# Designing a minibinder for a bacterial Toprim domain-containing protein

The target is a bacterial Toprim domain-containing protein.

Target sequence: MAIVNKVIIVEGKSDKKRVQQVIAEPVNIICTHGTMSIDKLDDMIESLYDKQVFVLADSDDEGDRIRNWFKRYLSESEHIFIDKTYCQVANCPKQYLAHVLSKHGFTCKKETPLLPNINNERLVLVNE

Starting binder: QLANMSAAERRRFRRARRFMIFRRLRRRIRARRRRQGGGALVDDIEYDEEELEMLAEAEALMQD

A model of the two together, with the target as the first chain:
């Protein structure tokens, strides 16, 4: 129906799945996968003209490489960072990822608040 | 030419210009690497002097 104008760049399929679980608006999600040839990058960047592009890469050296590709070749792209403690986008709790994406203007599914429900603390409390 | 534009129009113009410079850069690198056997990885690109100047020109337009 509507033309999808927002694009999120992630590293792999598990990252894409996690984002899909959180986002509540139309968005194209593109995986870069592994190494990037200049041929693939050029084709990808050409497809992104007129789009609002967000780079959501892991908080590690691989993610930095991806961010540097886009900073150099698609300087209009917006960069979304995750906390280093999670390292990978696929490992982010849904509530945390929703909070981060909302700060960048995305509409996210109504989930529990960013602060966790404390029900999971039973493992810490059981032996006392 | 820029003097006849609003601030918003100037920002859009600069973004378009940056994109076009980067397009020329990427395509120049791609064509050069094809003559050298193809398959060059983005992380391994060595920029020649003209490409470095194109990079600098595009980066100077990134202030919006």
């Amino acid at each position: 129906m509507a033309i999808v104008n927002k694009v999120i760049i992630v590293e792999g399929k598990s990252d894409k799945k996690r984002v899909q679980q959180v986002i509540a608006e139309p968005v194209n999600i593109i995986c870069t996968h592994g190494t990037m040839s200049i041929d693939k990058l050029d084709d990808m960047i050409e497809s992104l003209y007129d789009k609002q592009v967000f780079v959501l890469a892991d908080s590690d050296d691989e993610g930095d490489r991806i961010r540097n590709w886009f900073k150099r070749y698609l300087s209009e792209s917006e960069h979304i960072f995750i906390d280093k403690t999670y390292c990978q986008v696929a490992n982010c709790p849904k509530q945390y990822l929703a909070h981060v994406l909302s700060k960048h203007g995305f509409t996210c599914k109504k989930e529990t608040p960013l602060l966790p429900n404390i029900n999971n603390e039973r493992l810490v409390l059981v032996n006392e | 030419q820029l003097a006849n534009m609003s601030a918003a129009e100037r920002r859009r113009f600069r973004r378009a210009r940056r994109f076009m410079i980067f397009r020329r850069l990427r395509r120049r690198i791609r064509a050069r690497r094809r003559r050298q056997g193809g398959g060059a990885l983005v992380d391994d690109i060595e920029y020649d002097e003209e490409e470095l100047e194109m990079l600098a020109e595009a980066e100077a337009l990134m202030q919006d």

Every structure here, and every verdict on whether an edit strengthens or weakens binding, is computed rather than measured.

## The binder's first helix

Problem: Are the binder edits F19→I, R27→K and L41→F together harmful or helpful to the complex?

Solution: Harmful, by prediction. Neither this variant nor the start settles into a reliable pose, so contacts cannot explain why. The start remains the baseline, which changes only when a round improves on it.

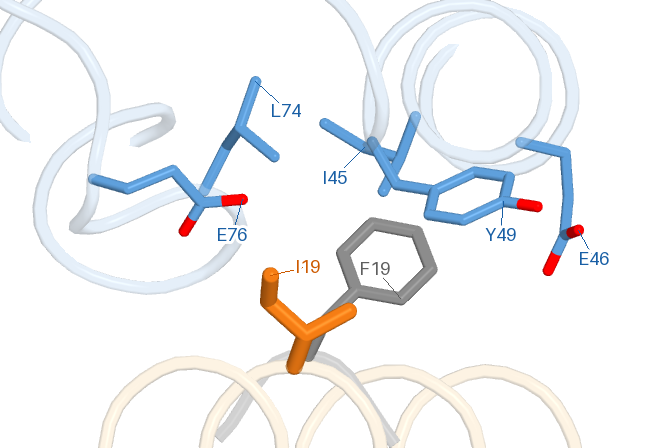
F19→I near target I45, Y49 and L74, with the old side chain gray, the new one orange and target residues blue. In every panel, a dashed line is a polar contact in that particular model; the description keeps to bonds found in a majority of the models.

Problem: Might the F22→M variant be expected to bind more poorly?

Solution: No; it is predicted to bind far better. The binder now has a well-defined pose, with M22 against target R72 and Y73. Flexible methionine may fit where a rigid ring cannot. M22 joins the baseline.

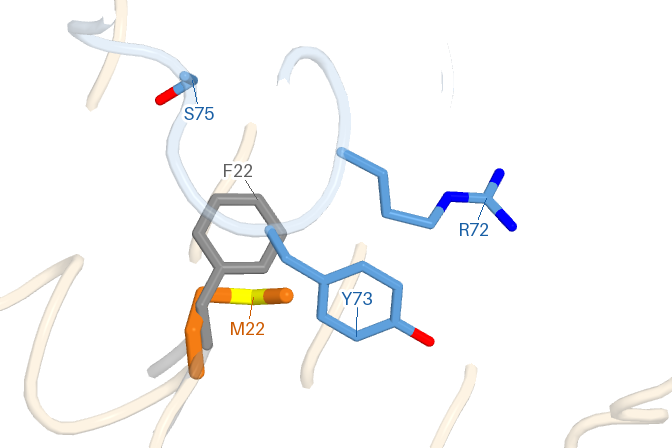
F22→M beside target R72, Y73 and S75.

Problem: What happens to binding if we go with F19→R?

Solution: Predicted binding weakens. F19 nestles among target I45, E46, Y49 and L74. Of these, arginine keeps only Y49, while adding a salt bridge to target E76. The charge pair apparently cannot replace a ring covering this largely hydrophobic patch.

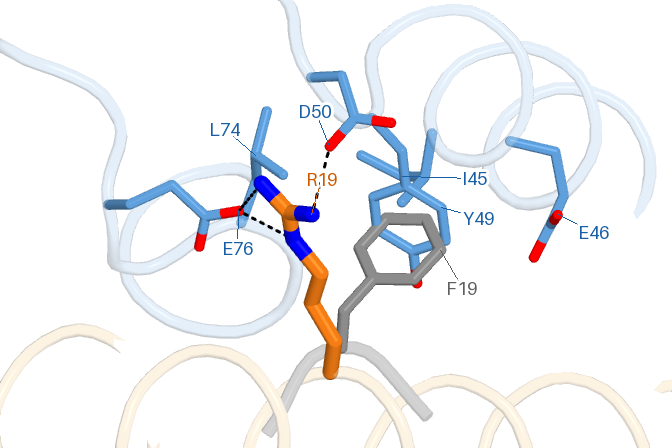
F19→R among target I45, Y49, L74 and E76.

## The loop and both helices

Problem: I'm considering ordering the variant with G39→T, L41→N and M62→D. Does it bind better or worse than the baseline?

Solution: Better, according to the prediction. In the second helix, D62 hydrogen-bonds to target S75, which methionine only rested against. In the loop, N41 loosens leucine's contact with target T35, and position 39 still has no steady partner. Binder R18 also gains a hydrogen bond to the backbone of target R72. No single edit can take the credit, and all three carry forward.

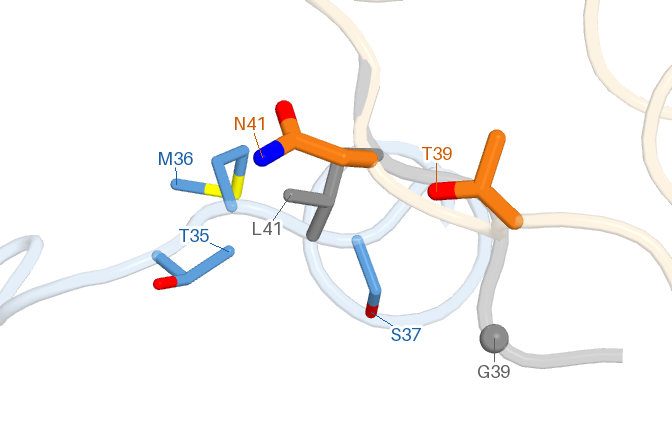
L41→N and G39→T near target T35, M36 and S37.

Problem: On this baseline, does F19→R help or harm the complex?

Solution: It is again predicted to harm it. Arginine bonds to the backbone of target Y49 and pairs with E76, but gives up the target's I45, E46 and L74. Binder V42 also loses target W69. The repeat suggests that hydrophobic coverage matters more here than added polar bonds.

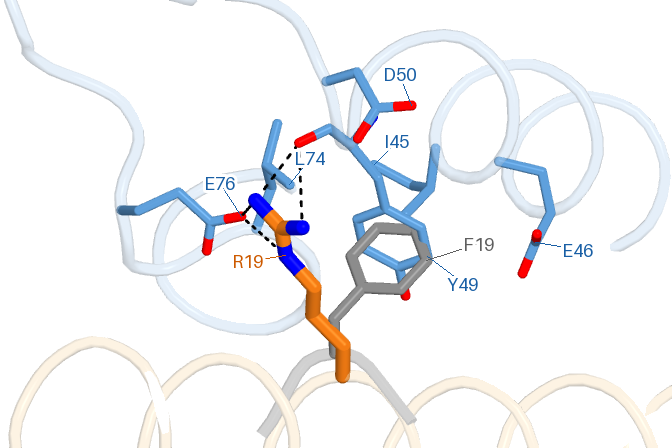
F19→R with target E46, Y49, L74 and E76.

Problem: Should we expect poorer binding from R33→Y?

Solution: No; modelled binding improves, and Y33 enters the baseline. R33 only grazes target I38 and tyrosine makes no lasting contact, so direct contacts don't explain the gain. Binder T39 acquires a hydrogen bond to target D39, suggesting an indirect effect.

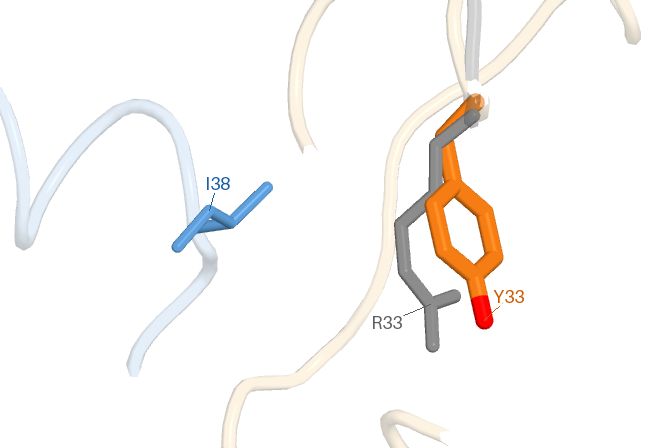
R33→Y near target I38.

## Around the target's I38 and its acidic neighbours

Problem: What happens with R30→K, N41→P and D43→P?

Solution: Predicted binding gets much weaker. R30 forms salt bridges with target D39, D42 and D43, while lysine keeps only the bridge to D42. P41 rests on target T35, but P43 cannot make the binder aspartate's hydrogen bond to target W69. Either loss, or a stiffened loop, could be responsible.

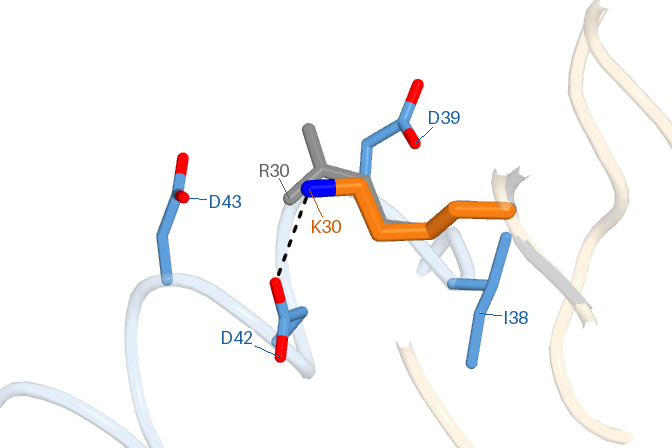
R30→K facing target D39, D42 and D43.

Problem: If I order I45→D, should it bind better or worse than the baseline?

Solution: Far worse, by prediction. Binder I45 leans on target I38, whereas aspartate finds no stable partner, and binder R30 loses its bridge to target D43. A short, charged side chain is probably a poor cover for the target's isoleucine.

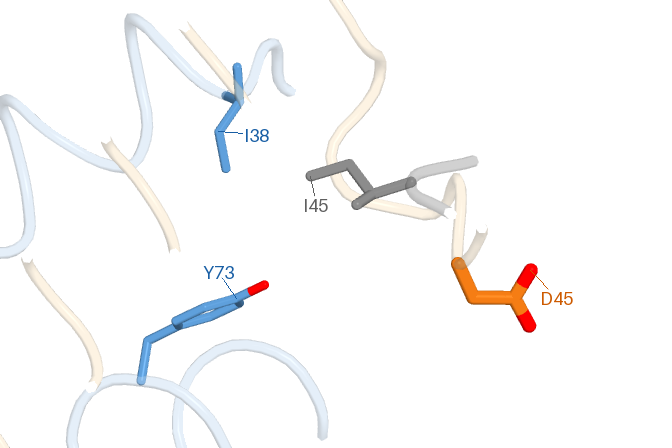
Binder I45→D near target I38 and Y73.

Problem: Are R23→M, R26→W and D62→E helpful or harmful?

Solution: They are predicted to be very harmful, leaving no dependable pose. In the baseline, R23 pairs with target E46, R26 with target D42 and E46, and D62 bonds to target S75. Removing positive charges opposite an acidic helix is a plausible cause, though the edits aren't separated.

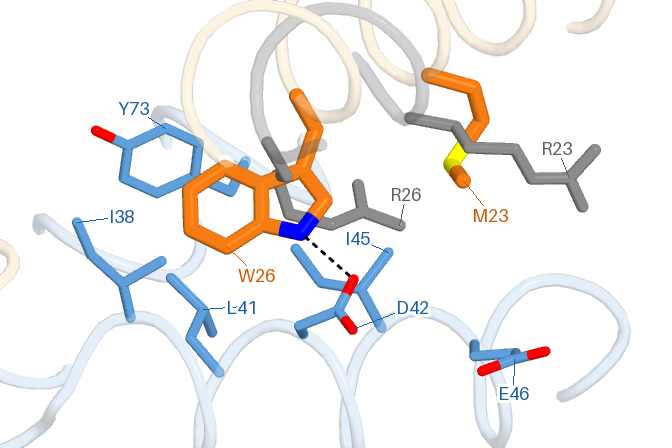
R26→W and R23→M opposite target D42, I45 and E46.

Problem: Might V42→H bind the target more poorly?

Solution: Yes, much poorer binding is expected. Valine tucks among target M36, I38, L41 and W69. Histidine keeps the backbone hydrogen bond to target M36 and adds a bond to Y73, but loses the packing against M36 and I38. This hydrophobic hollow seems to prefer a compact, nonpolar occupant.

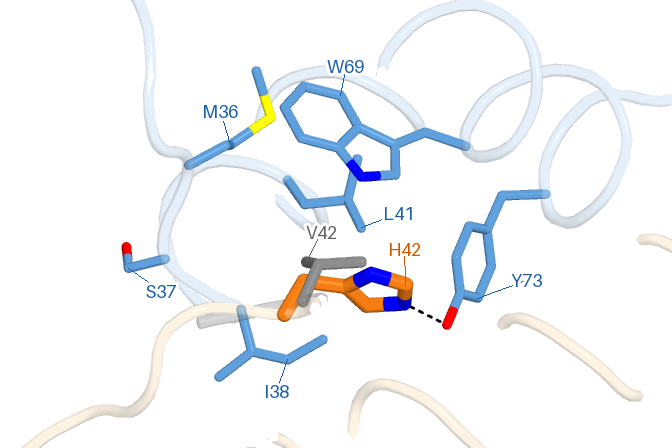
V42→H among target M36, I38, L41, W69 and Y73.

Problem: What do R27→K, D43→Y and L55→E do to binding?

Solution: Computed binding falls sharply, and the pose becomes uncertain. In the baseline, R27 bridges to target D42 and E46, binder D43 bonds to target W69, and L55 lies against target R72. Disturbing any of these could contribute.

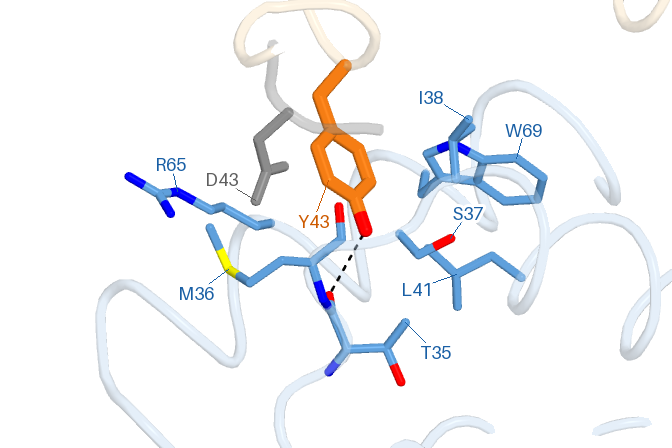
Binder D43→Y near target M36, R65 and W69.

Problem: Suppose I order R30→Y. Is that better or worse than the baseline?

Solution: Worse; predicted binding drops. Tyrosine still touches target I38 and D39 but forfeits the salt bridges to the target's D39, D42 and D43. This lone edit suggests that the acidic cluster favors a positive charge.

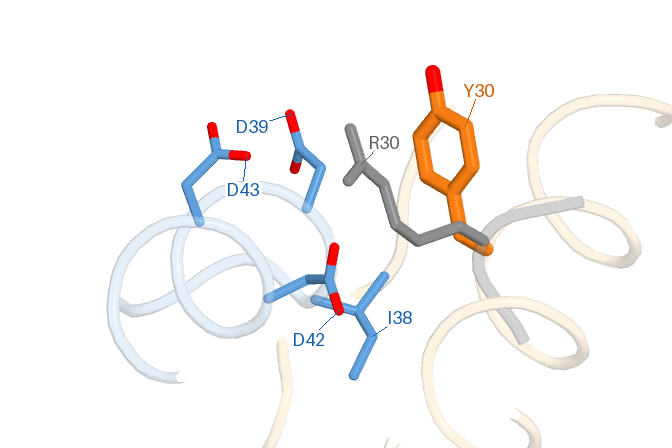
R30→Y beside target I38, D39, D42 and D43.

Problem: Is T39→Y harmful or helpful?

Solution: Harmful, in the model. Threonine's hydrogen bond to target D39 gives way to a contact with target S37. Tyrosine also has a hydroxyl, but probably holds it too far out to make the same bond.

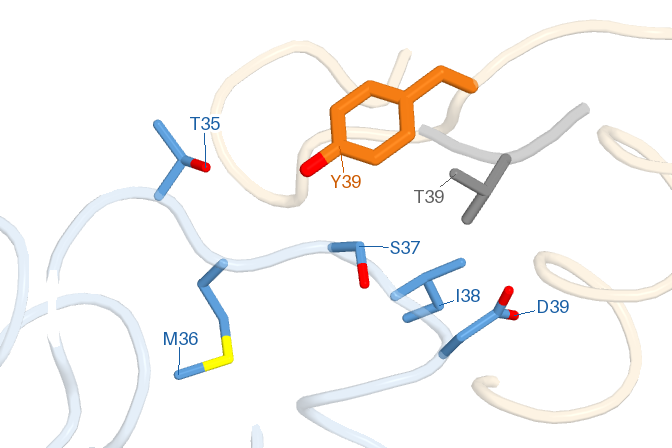
T39→Y near target S37, I38 and D39.

## Along the first helix and across the loop

Problem: Would R18→V, F19→E and R26→E be expected to weaken binding?

Solution: Yes, a large loss is predicted, with no reliable pose. The edits remove the side chain that bonds to target R72 and S75, put a charge at the hydrophobic patch, and place an acid opposite target D42 and E46. Repulsion is plausible, but each edit's share is unknown.

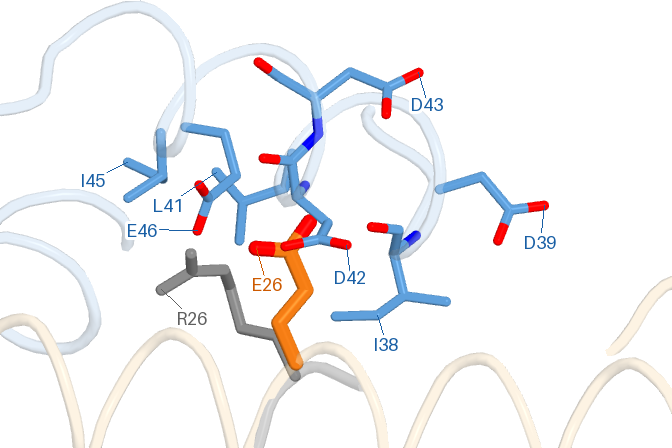
R26→E, overlaid on the baseline's pose, near target D39, D42 and E46.

Problem: What happens if we choose R34→T, N41→I and L55→Q?

Solution: Modelled binding becomes much weaker, and no clear pose emerges. In the baseline, R34 only brushes target D39, N41 skims target T35 to S37, and L55 rests on target R72. These modest contacts don't readily explain so large a drop.

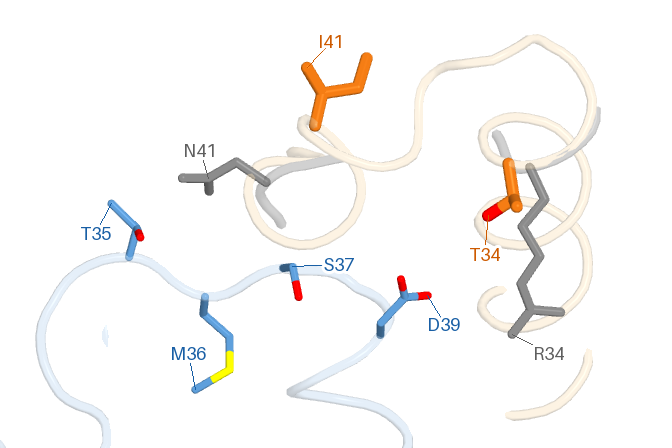
N41→I and R34→T, overlaid on the baseline's pose, near target T35, M36, S37 and D39.

Problem: I'm weighing an order for R15→S, R18→V and I45→F. Does this variant bind better or worse?

Solution: Far worse, the prediction says. S15 loses arginine's contact with target E76, and V18 loses the hydrogen bonds to target R72 and S75. F45 still meets target I38, so the lost arginines are the likelier cause, though this is unproven.

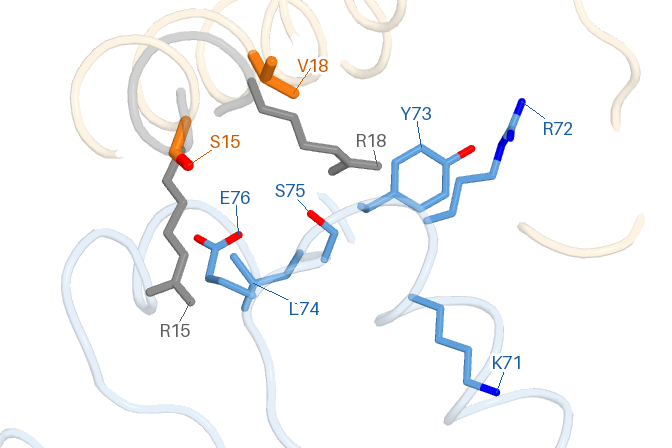
R18→V and R15→S near target R72, S75 and E76.

Problem: Do R18→F, R30→V and I45→V help or harm the complex?

Solution: They are predicted to harm it greatly. F18 lacks arginine's hydrogen bonds and scarcely reaches target S75, while V30 stays against target I38 and D42 without salt bridges. V45 keeps target I38 and adds W69, which apparently cannot offset the losses.

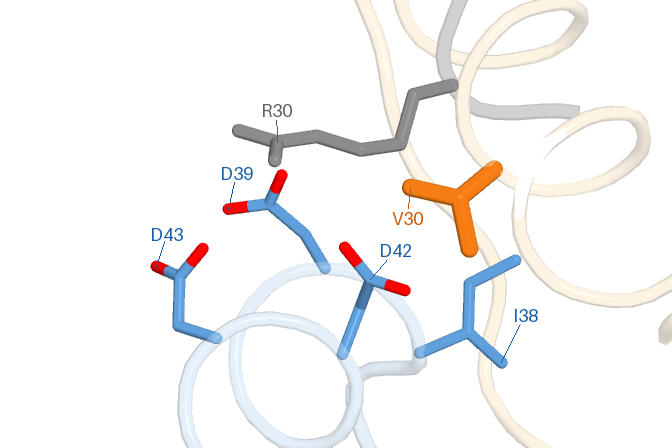
R30→V opposite target I38, D39, D42 and D43.

## What this target wants from a binder

The best design carries F22→M, R33→Y, G39→T, L41→N and M62→D. It has a confidently modelled interface and is predicted to bind far better than the start.

Final binder: QLANMSAAERRRFRRARRFMIMRRLRRRIRARYRRQGGTANVDDIEYDEEELEMLAEAEALDQD

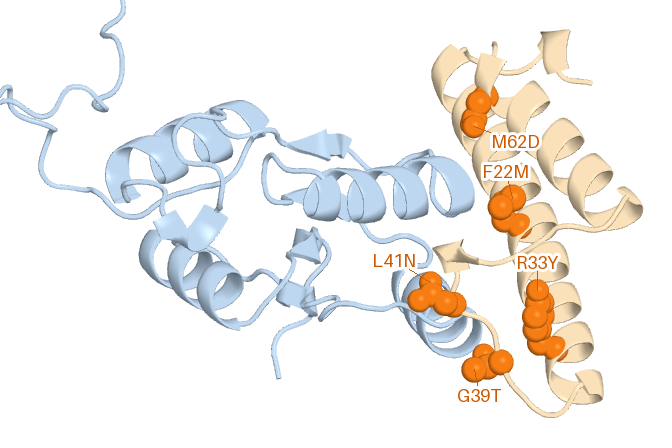
The final complex, with the target pale blue, the binder pale orange and side chains changed from the start as orange spheres.

On the binder's first helix, the predictions favor methionine at 22 against target R72 and Y73, and phenylalanine at 19 over the patch around target Y49. Binder R23, R26, R27 and R30 match the target's acidic D39, D42, D43 and E46, although only R30 is tested alone. Tyrosine is favored at 33 despite having no steady contact.

In the loop, they favor nonpolar V42 and I45 around target I38, and a small hydrogen-bonding residue at 39. The backbones of binder A40 and V42 bond to those of target I38 and M36. Further hydrogen bonds link binder D43 to target W69, binder Y47 to target R72 and Y73, and binder R18 and D62 to target S75.

The predictions argue against charged or polar replacements at binder positions 19, 42 and 45, and against removing the arginines that face the target. A new hydrogen bond or salt bridge appears to be a poor trade here when it costs hydrophobic packing.